# Mutating a minibinder against eukaryotic translation elongation factor 1 epsilon-1-like

Our target was eukaryotic translation elongation factor 1 epsilon-1-like, from Euteleostomi.

Target sequence: LPLQDLNQYLKDKVYLAGNIFTLADILMYYGIHHIVVELAVQEKERYLNVTRWFDHIQHYPGVRHHLPPVVVLRNKIYPSGHH

Starting binder: SIFELVEFLLYFPDEVIDAILAANGYPPGLSRAERAEIAAEMIREDRDAIVENAALAELAIRLFIIYFERRGDPEGARALRRLLERLRRERRRQ

In silico complex, binder last:
């Protein structure tokens, strides 16, 4: 499944290109929003890296535009909190 | 190749192009042609991160095939399948 492969790809990356925000993040966000919006909580936990990345990108200025936001429970994604 | 990916970008909805422009600080009100040309230049500038990154390119194409299928756009999905096959052939030669 491509989401499993994307999740593995994002394991050690902030952005798709590594540490810099690029056009790839915008395109992929728009390309997978239709999948992520339908994911159950268990599936979001399974694809933890995709969910973390997606949540970051959807709040990046100017990116979400008119797409509905996807709710991500931060306690499950960032268990250590904001330290 | 990069040319096919740039032409493929022109099939994206206007809101995707607008998001790209806004994220990079371009003003609103540009024509459709001007917006598309700016987006194509951004792809050229990020080429190593996007087009030359084989793992990312394949993932993106595989996910966009699903995207176009779900939108009811078989022509878009078919074009991406052809691109994916060409990219895989190029990797096998190298």
């Amino acid at each position: 499944l491509p989401l499993q492969d994307l999740n593995q790809y994002l394991k050690d990356k902030v952005y798709l290109a590594g540490n810099i925000f690029t056009l790839a993040d915008i395109l992929m966000y728009y390309g997978i929003h239709h999948i992520v919006v339908e994911l159950a909580v268990q599936e979001k936990e399974r694809y933890l890296n995709v969910t973390r990345w997606f949540d970051h990108i959807q709040h990046y200025p100017g990116v979400r535009h008119h797409l509905p936001p996807v709710v991500v429970l931060r306690n499950k994604i960032y268990p250590s909190g904001h330290h | 190749s990069i040319f096919e990916l740039v032409e493929f970008l022109l099939y994206f909805p206007d809101e995707v192009i607008d998001a790209i422009l806004a994220a990079n600080g371009y003003p609103p009100g540009l024509s459709r042609a001007e917006r598309a040309e700016i987006a194509a230049e951004m792809i050229r500038e990020d080429r190593d991160a996007i087009v030359e990154n084989a793992a990312l390119a394949e993932l993106a194409i595989r996910l966009f095939i699903i995207y176009f299928e779900r939108r009811g756009d078989p022509e878009g999905a078919r074009a991406l399948r052809r691109l994916l096959e060409r990219l895989r052939r190029e990797r096998r030669r190298q």

The structures and binding effects that follow may be plausible, but all were computed and none was measured.

## A55R

We begin with A55R, built from the starting design, our first incumbent. Toward the target, it was predicted to be neither stronger nor weaker. On the binder's fourth helix, A55 only grazed target Y9, while the longer arginine lay against it. That extra contact brought no evident benefit, so we kept alanine.

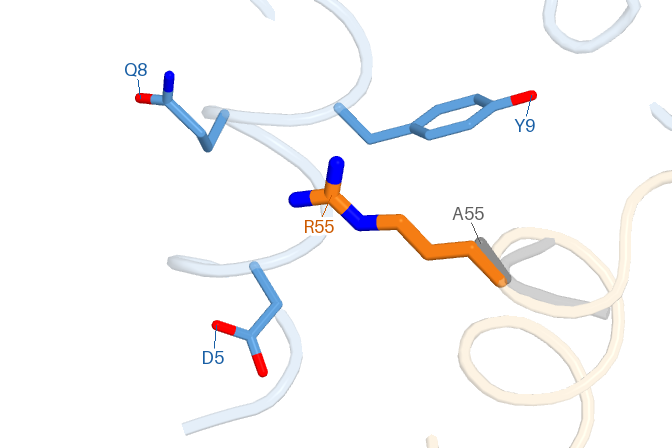
A55R beside target D5, Q8 and Y9, with the old side chain gray, the new one orange and target residues blue. Dashes in these pictures mark polar contacts in a single prediction; the text goes by what most predictions agree on, which may be fewer bonds.

## A22E, D46Q and L63Y

For the binder in complex with the target, A22E, D46Q and L63Y together were predicted to enhance affinity. This mutant became the incumbent.

On the binder's second helix, A22 had made no lasting contact, whereas glutamate reached target G62 and H65 and hydrogen-bonded to the histidine. On the third helix, Q46 kept the aspartate's contact with target T22 and added L23, including a hydrogen bond to its backbone.

On the fourth helix, L63 had sat among target P2, L6, M28 and I32. Tyrosine kept the last three, extended to L1, L3 and I35, and hydrogen-bonded to the backbone of P2. A ring tipped with a hydroxyl plausibly suited this greasy patch with a backbone group at its edge. Meanwhile, binder R62 and I66 lost touch with target P2, and binder Y67 with target H34. This comparison alone could not divide the credit among the mutations.

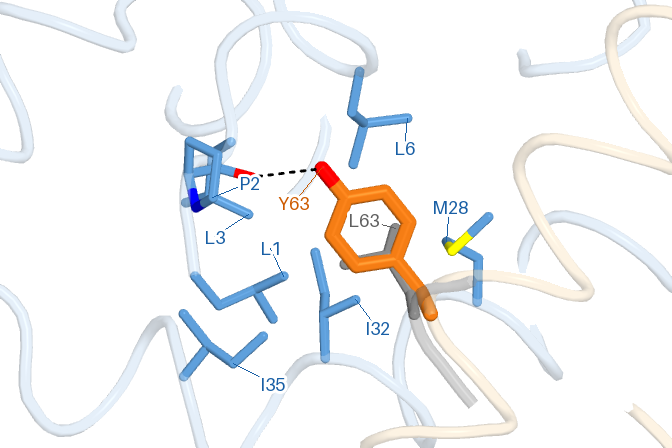
L63Y among target L1, P2, L3, L6, M28, I32 and I35.

## F64L

With F64L, predicted binding came out stronger than for the incumbent, and we carried the mutation forward. The phenylalanine, on the binder's fourth helix, had touched target L27, M28 and G31, and leucine retained only L27. Elsewhere, however, binder A23 gained target F21, and binder L56 gained target A17. Perhaps the smaller side chain let the surrounding surfaces settle together more comfortably.

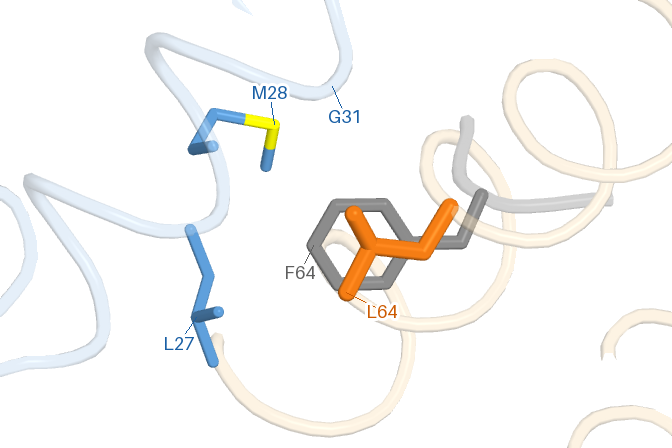
F64L beside target L27, M28 and G31.

## A55R, L56A and A57I

With A55R, L56A and A57I, three neighbors on its fourth helix, the binder was predicted to grip the target far worse. We kept the incumbent.

R55 again met target Y9, and I57 reached target A24, where alanine had no stable contact. But shortening L56 gave up target A17, leaving Y9 and L16. Although binder N53, A60 and L64 picked up contacts, binder L9 lost target L27, and binder I50 lost target T22 and A24. Since A55R had been neutral earlier, suspicion fell on the other two mutations.

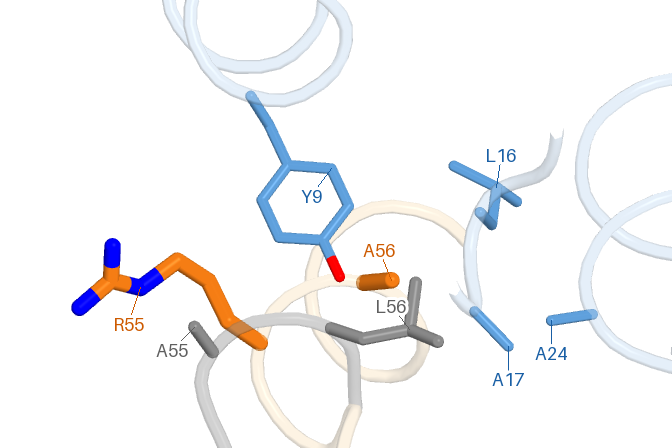
L56A and A55R, with target Y9, L16, A17 and A24.

## V16E

With V16E in place, the binder was predicted to underperform the incumbent by a wide margin. V16, on the second helix, had rested against target Y30, and the mutant could not be placed reliably on the target. The likely problem was putting a charge, which prefers water, where a compact nonpolar group had covered an aromatic ring.

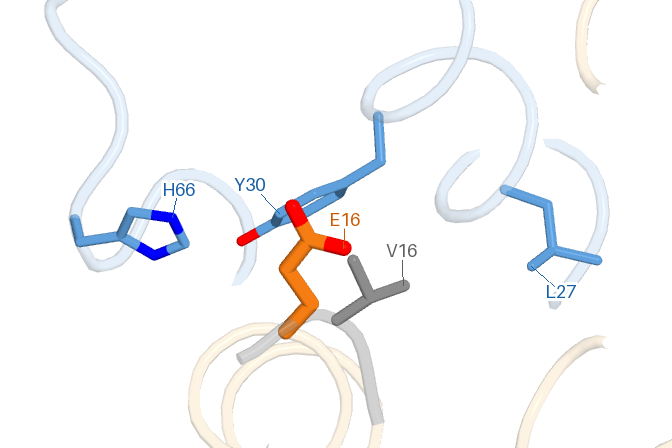
V16E near target L27, Y30 and H66.

## V16E, L56A and Y67E

The mutant combining V16E, L56A and Y67E was built from the same incumbent, and was predicted to be much the weaker binder. Its position on the target was uncertain. Previously, V16 had touched target Y30, L56 had touched Y9, L16 and A17, and Y67 had touched Y30 and G31. V16E had already been very damaging alone, so this told us little about its companions.

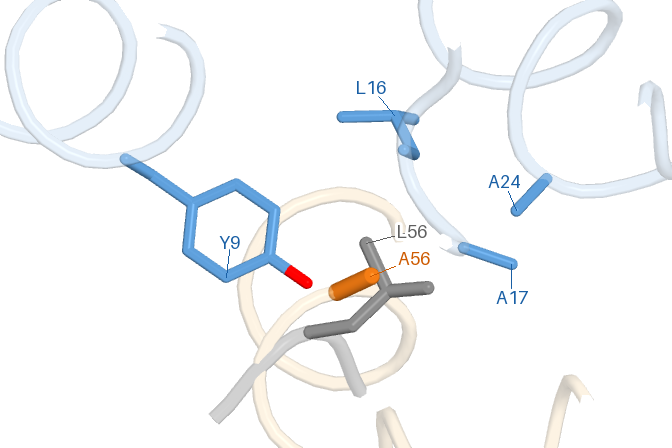
L56A, one mutation of the three, with target Y9, L16, A17 and A24.

## L56A

On its own, L56A was predicted to reduce affinity sharply. Alanine still touched target Y9 and L16, but no longer reached A17. Binder N53 picked up that residue, while binder I50 lost target T22. Notice how modest those changes looked. A methyl group can touch the same neighbors as leucine while burying much less surface, and that missing bulk probably mattered. It could also have accounted for the losses in the earlier combinations containing L56A.

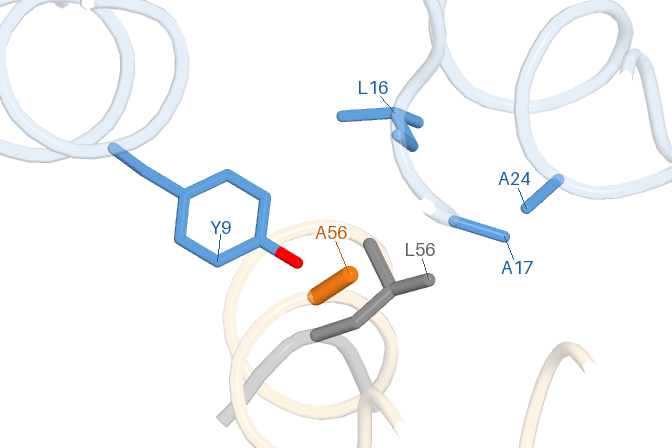
L56A with target Y9, L16, A17 and A24.

## Q46D

With Q46D, which restored the starting residue, predicted binding came out weaker than for the incumbent. Aspartate still touched target T22, but the hydrogen bond to the backbone of target L23 disappeared. Glutamine is longer, uncharged, and able to donate as well as accept hydrogen bonds, which may have suited it to that backbone. This reversal showed that Q46 contributed in its own right, and it stayed.

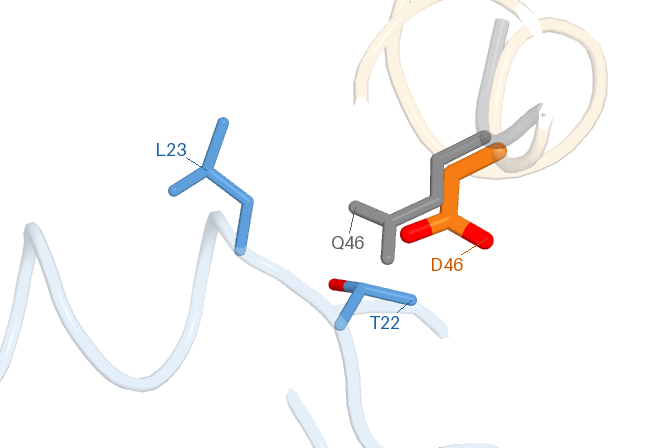
Q46D beside target T22 and L23.

## E15D, V16E and R62M

With E15D, V16E and R62M, the binder's modelled grip on the target was far worse. Positions 15 and 16, on the second helix, both let go of target Y30. On the fourth helix, methionine could not reproduce the salt bridge from R62 to target D5. The binder shifted, and its L9, A19 and E22 lost target L27, Y30 and G62, respectively. With V16E present, we could not judge what the salt bridge was worth.

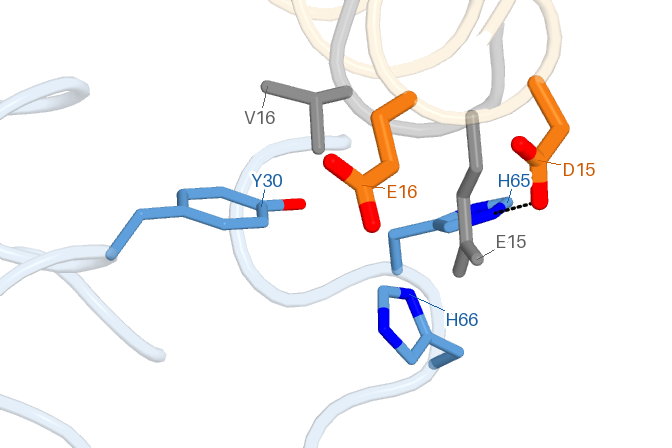
E15D and V16E near target Y30, H65 and H66, with the old binder laid onto the new pose.

## Y67I

With Y67I in place, the binder fell far short of the incumbent in predicted binding. The tyrosine, on the fourth helix, had lain against target Y30 and G31, and isoleucine gave no trustworthy arrangement of the complex. Glycine leaves a shallow spot on a helix that a flat ring can cover. A shorter, branched side chain, though hydrophobic, may have been the wrong shape.

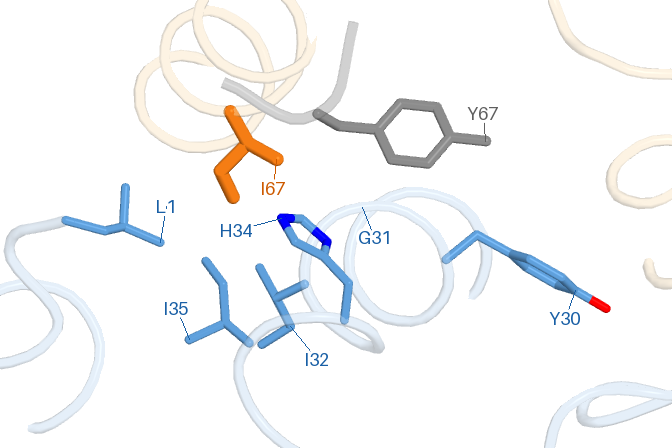
Y67I with target L1, Y30, G31, I32, H34 and I35.

## Y67E

The Y67E mutant, also built from the incumbent, was predicted to bind the target far more weakly. Again, the way it sat on the target was unresolved. Glutamate removed the ring beside target Y30 and G31 and introduced a charge. Since uncharged isoleucine had also fared badly, the simplest shared explanation was the loss of tyrosine's broad face, though its hydroxyl might have mattered too.

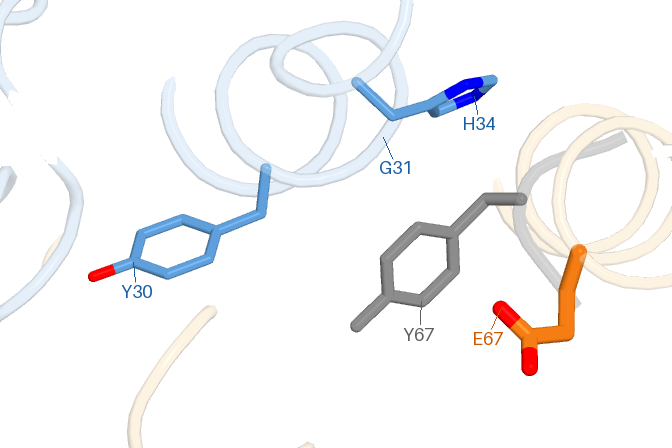
Y67E near target Y30, G31 and H34, with the mutant laid onto the earlier design's pose.

## E15D

For the modelled complex, E15D alone was a strongly affinity-reducing change. Binder E15 had leaned on target Y30. Aspartate instead touched target H66 and formed a hydrogen bond with it. The charge was unchanged and the side chain just one carbon shorter, so glutamate's reach toward Y30 was probably what counted. The new hydrogen bond apparently did not compensate.

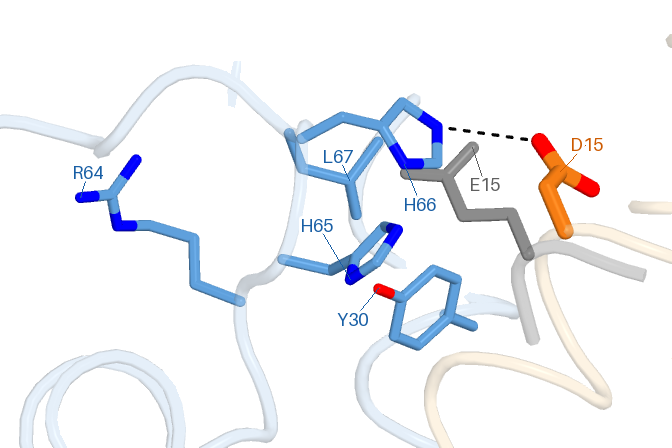
E15D with target Y30, R64, H65, H66 and L67.

## E15D, I43K and Y63W

With E15D, I43K and Y63W, predicted binding came out far weaker than for the incumbent, and no dependable complex emerged. I43K put a charge on the binder's third helix where isoleucine had met target L23. Y63W placed a larger ring by target L3, L6, M28 and I32, and removed the hydroxyl suited to bonding with the backbone of P2. Either might have hurt, but E15D alone had already caused a large loss.

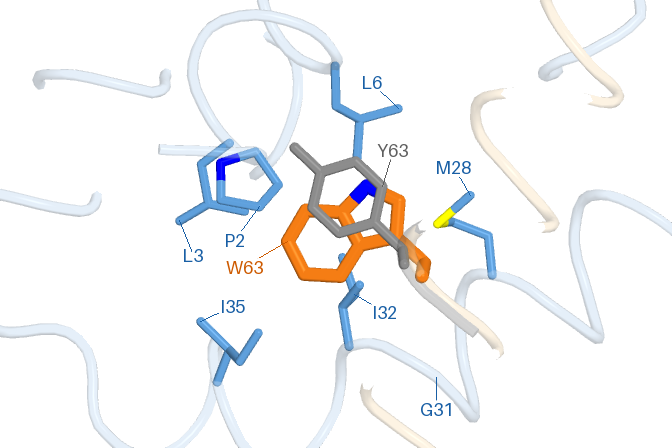
Y63W with target P2, L3, L6, M28, G31, I32 and I35.

## L56A, I61L and Y67E

With L56A, I61L and Y67E, all on the fourth helix, the binder was expected to hold the target far less well. A56 retained only target L16, and E67 only target G31. L61 reached target L27, where isoleucine had no regular contact. Binder N53, L59 and A60 gained contacts, while binder L9 and I50 lost theirs. L56A and Y67E had each been very damaging alone, so any effect of I61L was hidden.

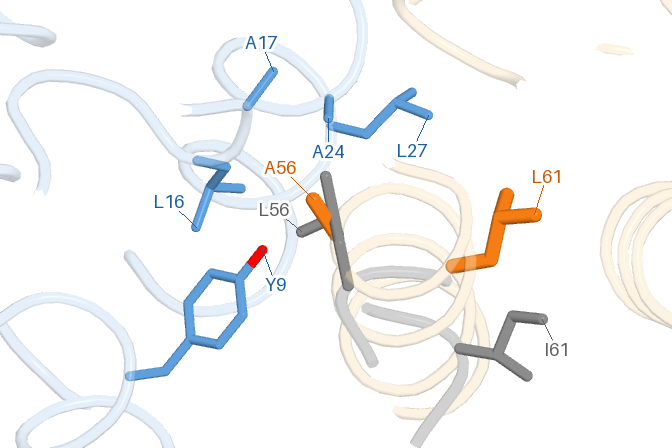
L56A and I61L with target Y9, L16, A17, A24 and L27.

## R70H

With R70H in place, the binder roughly matched the incumbent in predicted binding. Both side chains, toward the end of the fourth helix, touched target H34, although binder L64 lost target L27 in the mutant. The position apparently did not require arginine's length or dependable positive charge. With nothing gained, we kept R70.

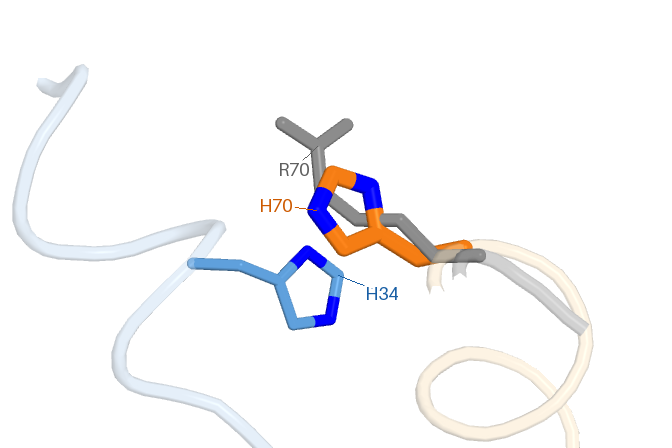
R70H beside target H34.

## V16K

The V16K mutant was built from the incumbent and was computed to be by far the weaker binder. Like V16E, it could not be positioned with confidence. Opposite charges had now given the same result, which argued against simple repulsion. More likely, the spot against target Y30 favored a compact, nonpolar side chain.

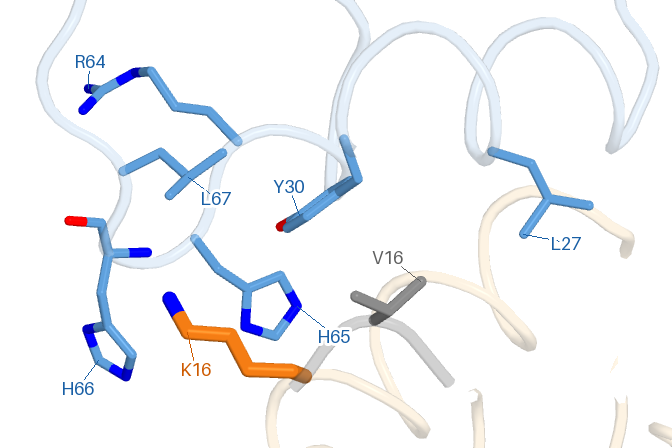
V16K near target L27, Y30, R64, H65, H66 and L67, with the mutant laid onto the earlier design's pose.

## L9W, E22Y and Y63W

Together, L9W, E22Y and Y63W were predicted to reduce affinity greatly, and the binder's placement was unclear. L9, on the first helix, had touched target L27. E22 had hydrogen-bonded to target H65, and Y63 to the backbone of target P2. Three larger aromatic side chains might have crowded the interface or disrupted those bonds, but none was tested alone, so none could be singled out.

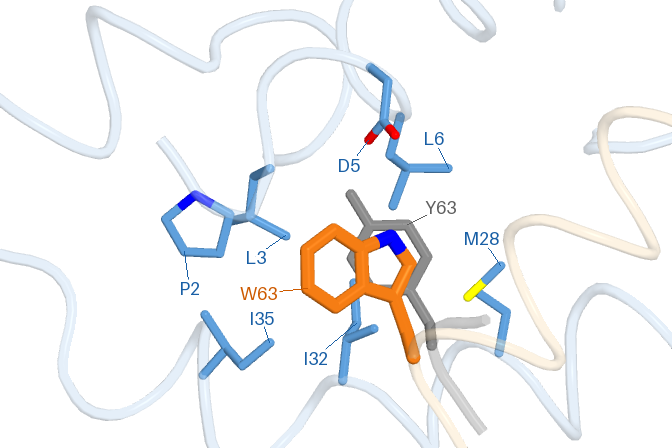
Y63W with target P2, L3, D5, L6, M28, I32 and I35, with the mutant laid onto the earlier design's pose.

## A60V

With A60V, predicted binding came out about equal to the incumbent's. On the fourth helix, alanine had only brushed target M28, and valine made fuller contact. Binder L56 also gained target A24, but binder A23 lost target F21. These changes may have offset one another, and we kept alanine.

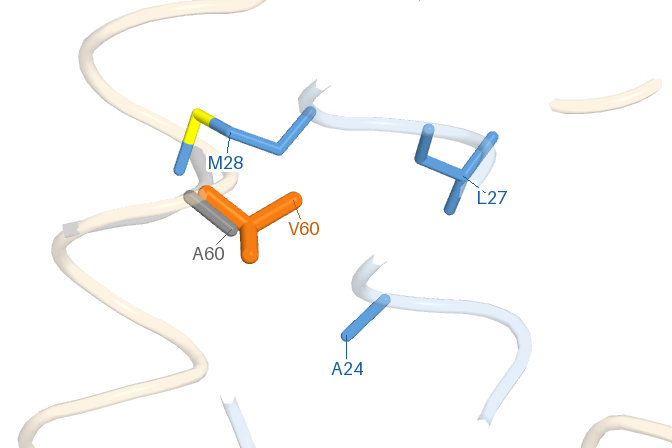
A60V with target A24, L27 and M28.

## The final design

The best design overall carried A22E, D46Q, L63Y and F64L. It was predicted to bind far better than the starting design, with a confidently modelled interface.

Final binder: SIFELVEFLLYFPDEVIDAILEANGYPPGLSRAERAEIAAEMIREQRDAIVENAALAELAIRYLIIYFERRGDPEGARALRRLLERLRRERRRQ

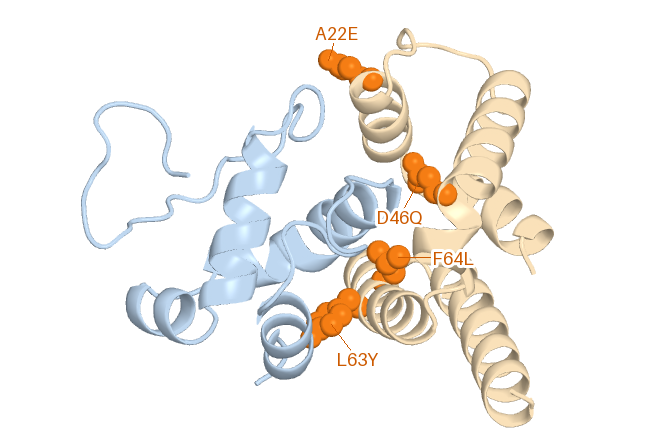
The whole final complex, with the target pale blue, the binder pale orange and side chains that differ from the start as orange spheres.

## What this target wants from a binder

The predictions favored close coverage of target Y30 by three binder residues: a full-length glutamate at 15, a compact nonpolar valine at 16, and a tyrosine at 67 that also covered target G31. They also favored leucine's bulk at binder position 56, against target Y9, L16 and A17, and glutamine at 46, bonding to the backbone of target L23. At binder position 64, beside target L27, leucine was preferred to phenylalanine.

Binder Y63, in the hydrophobic patch around target L6, M28 and I32, and binder E22, bonded to target H65, belonged to the favored design, though their separate contributions remained unknown. Binder positions 55, 60 and 70 each tolerated the alternative tried, without gain.

The changes to avoid, by these predictions, were either charge at binder position 16, shortening at 15, 46 or 56, and loss of the ring at 67. Additional contacts were no guarantee of improvement, and the size and shape of each side chain seemed to matter more.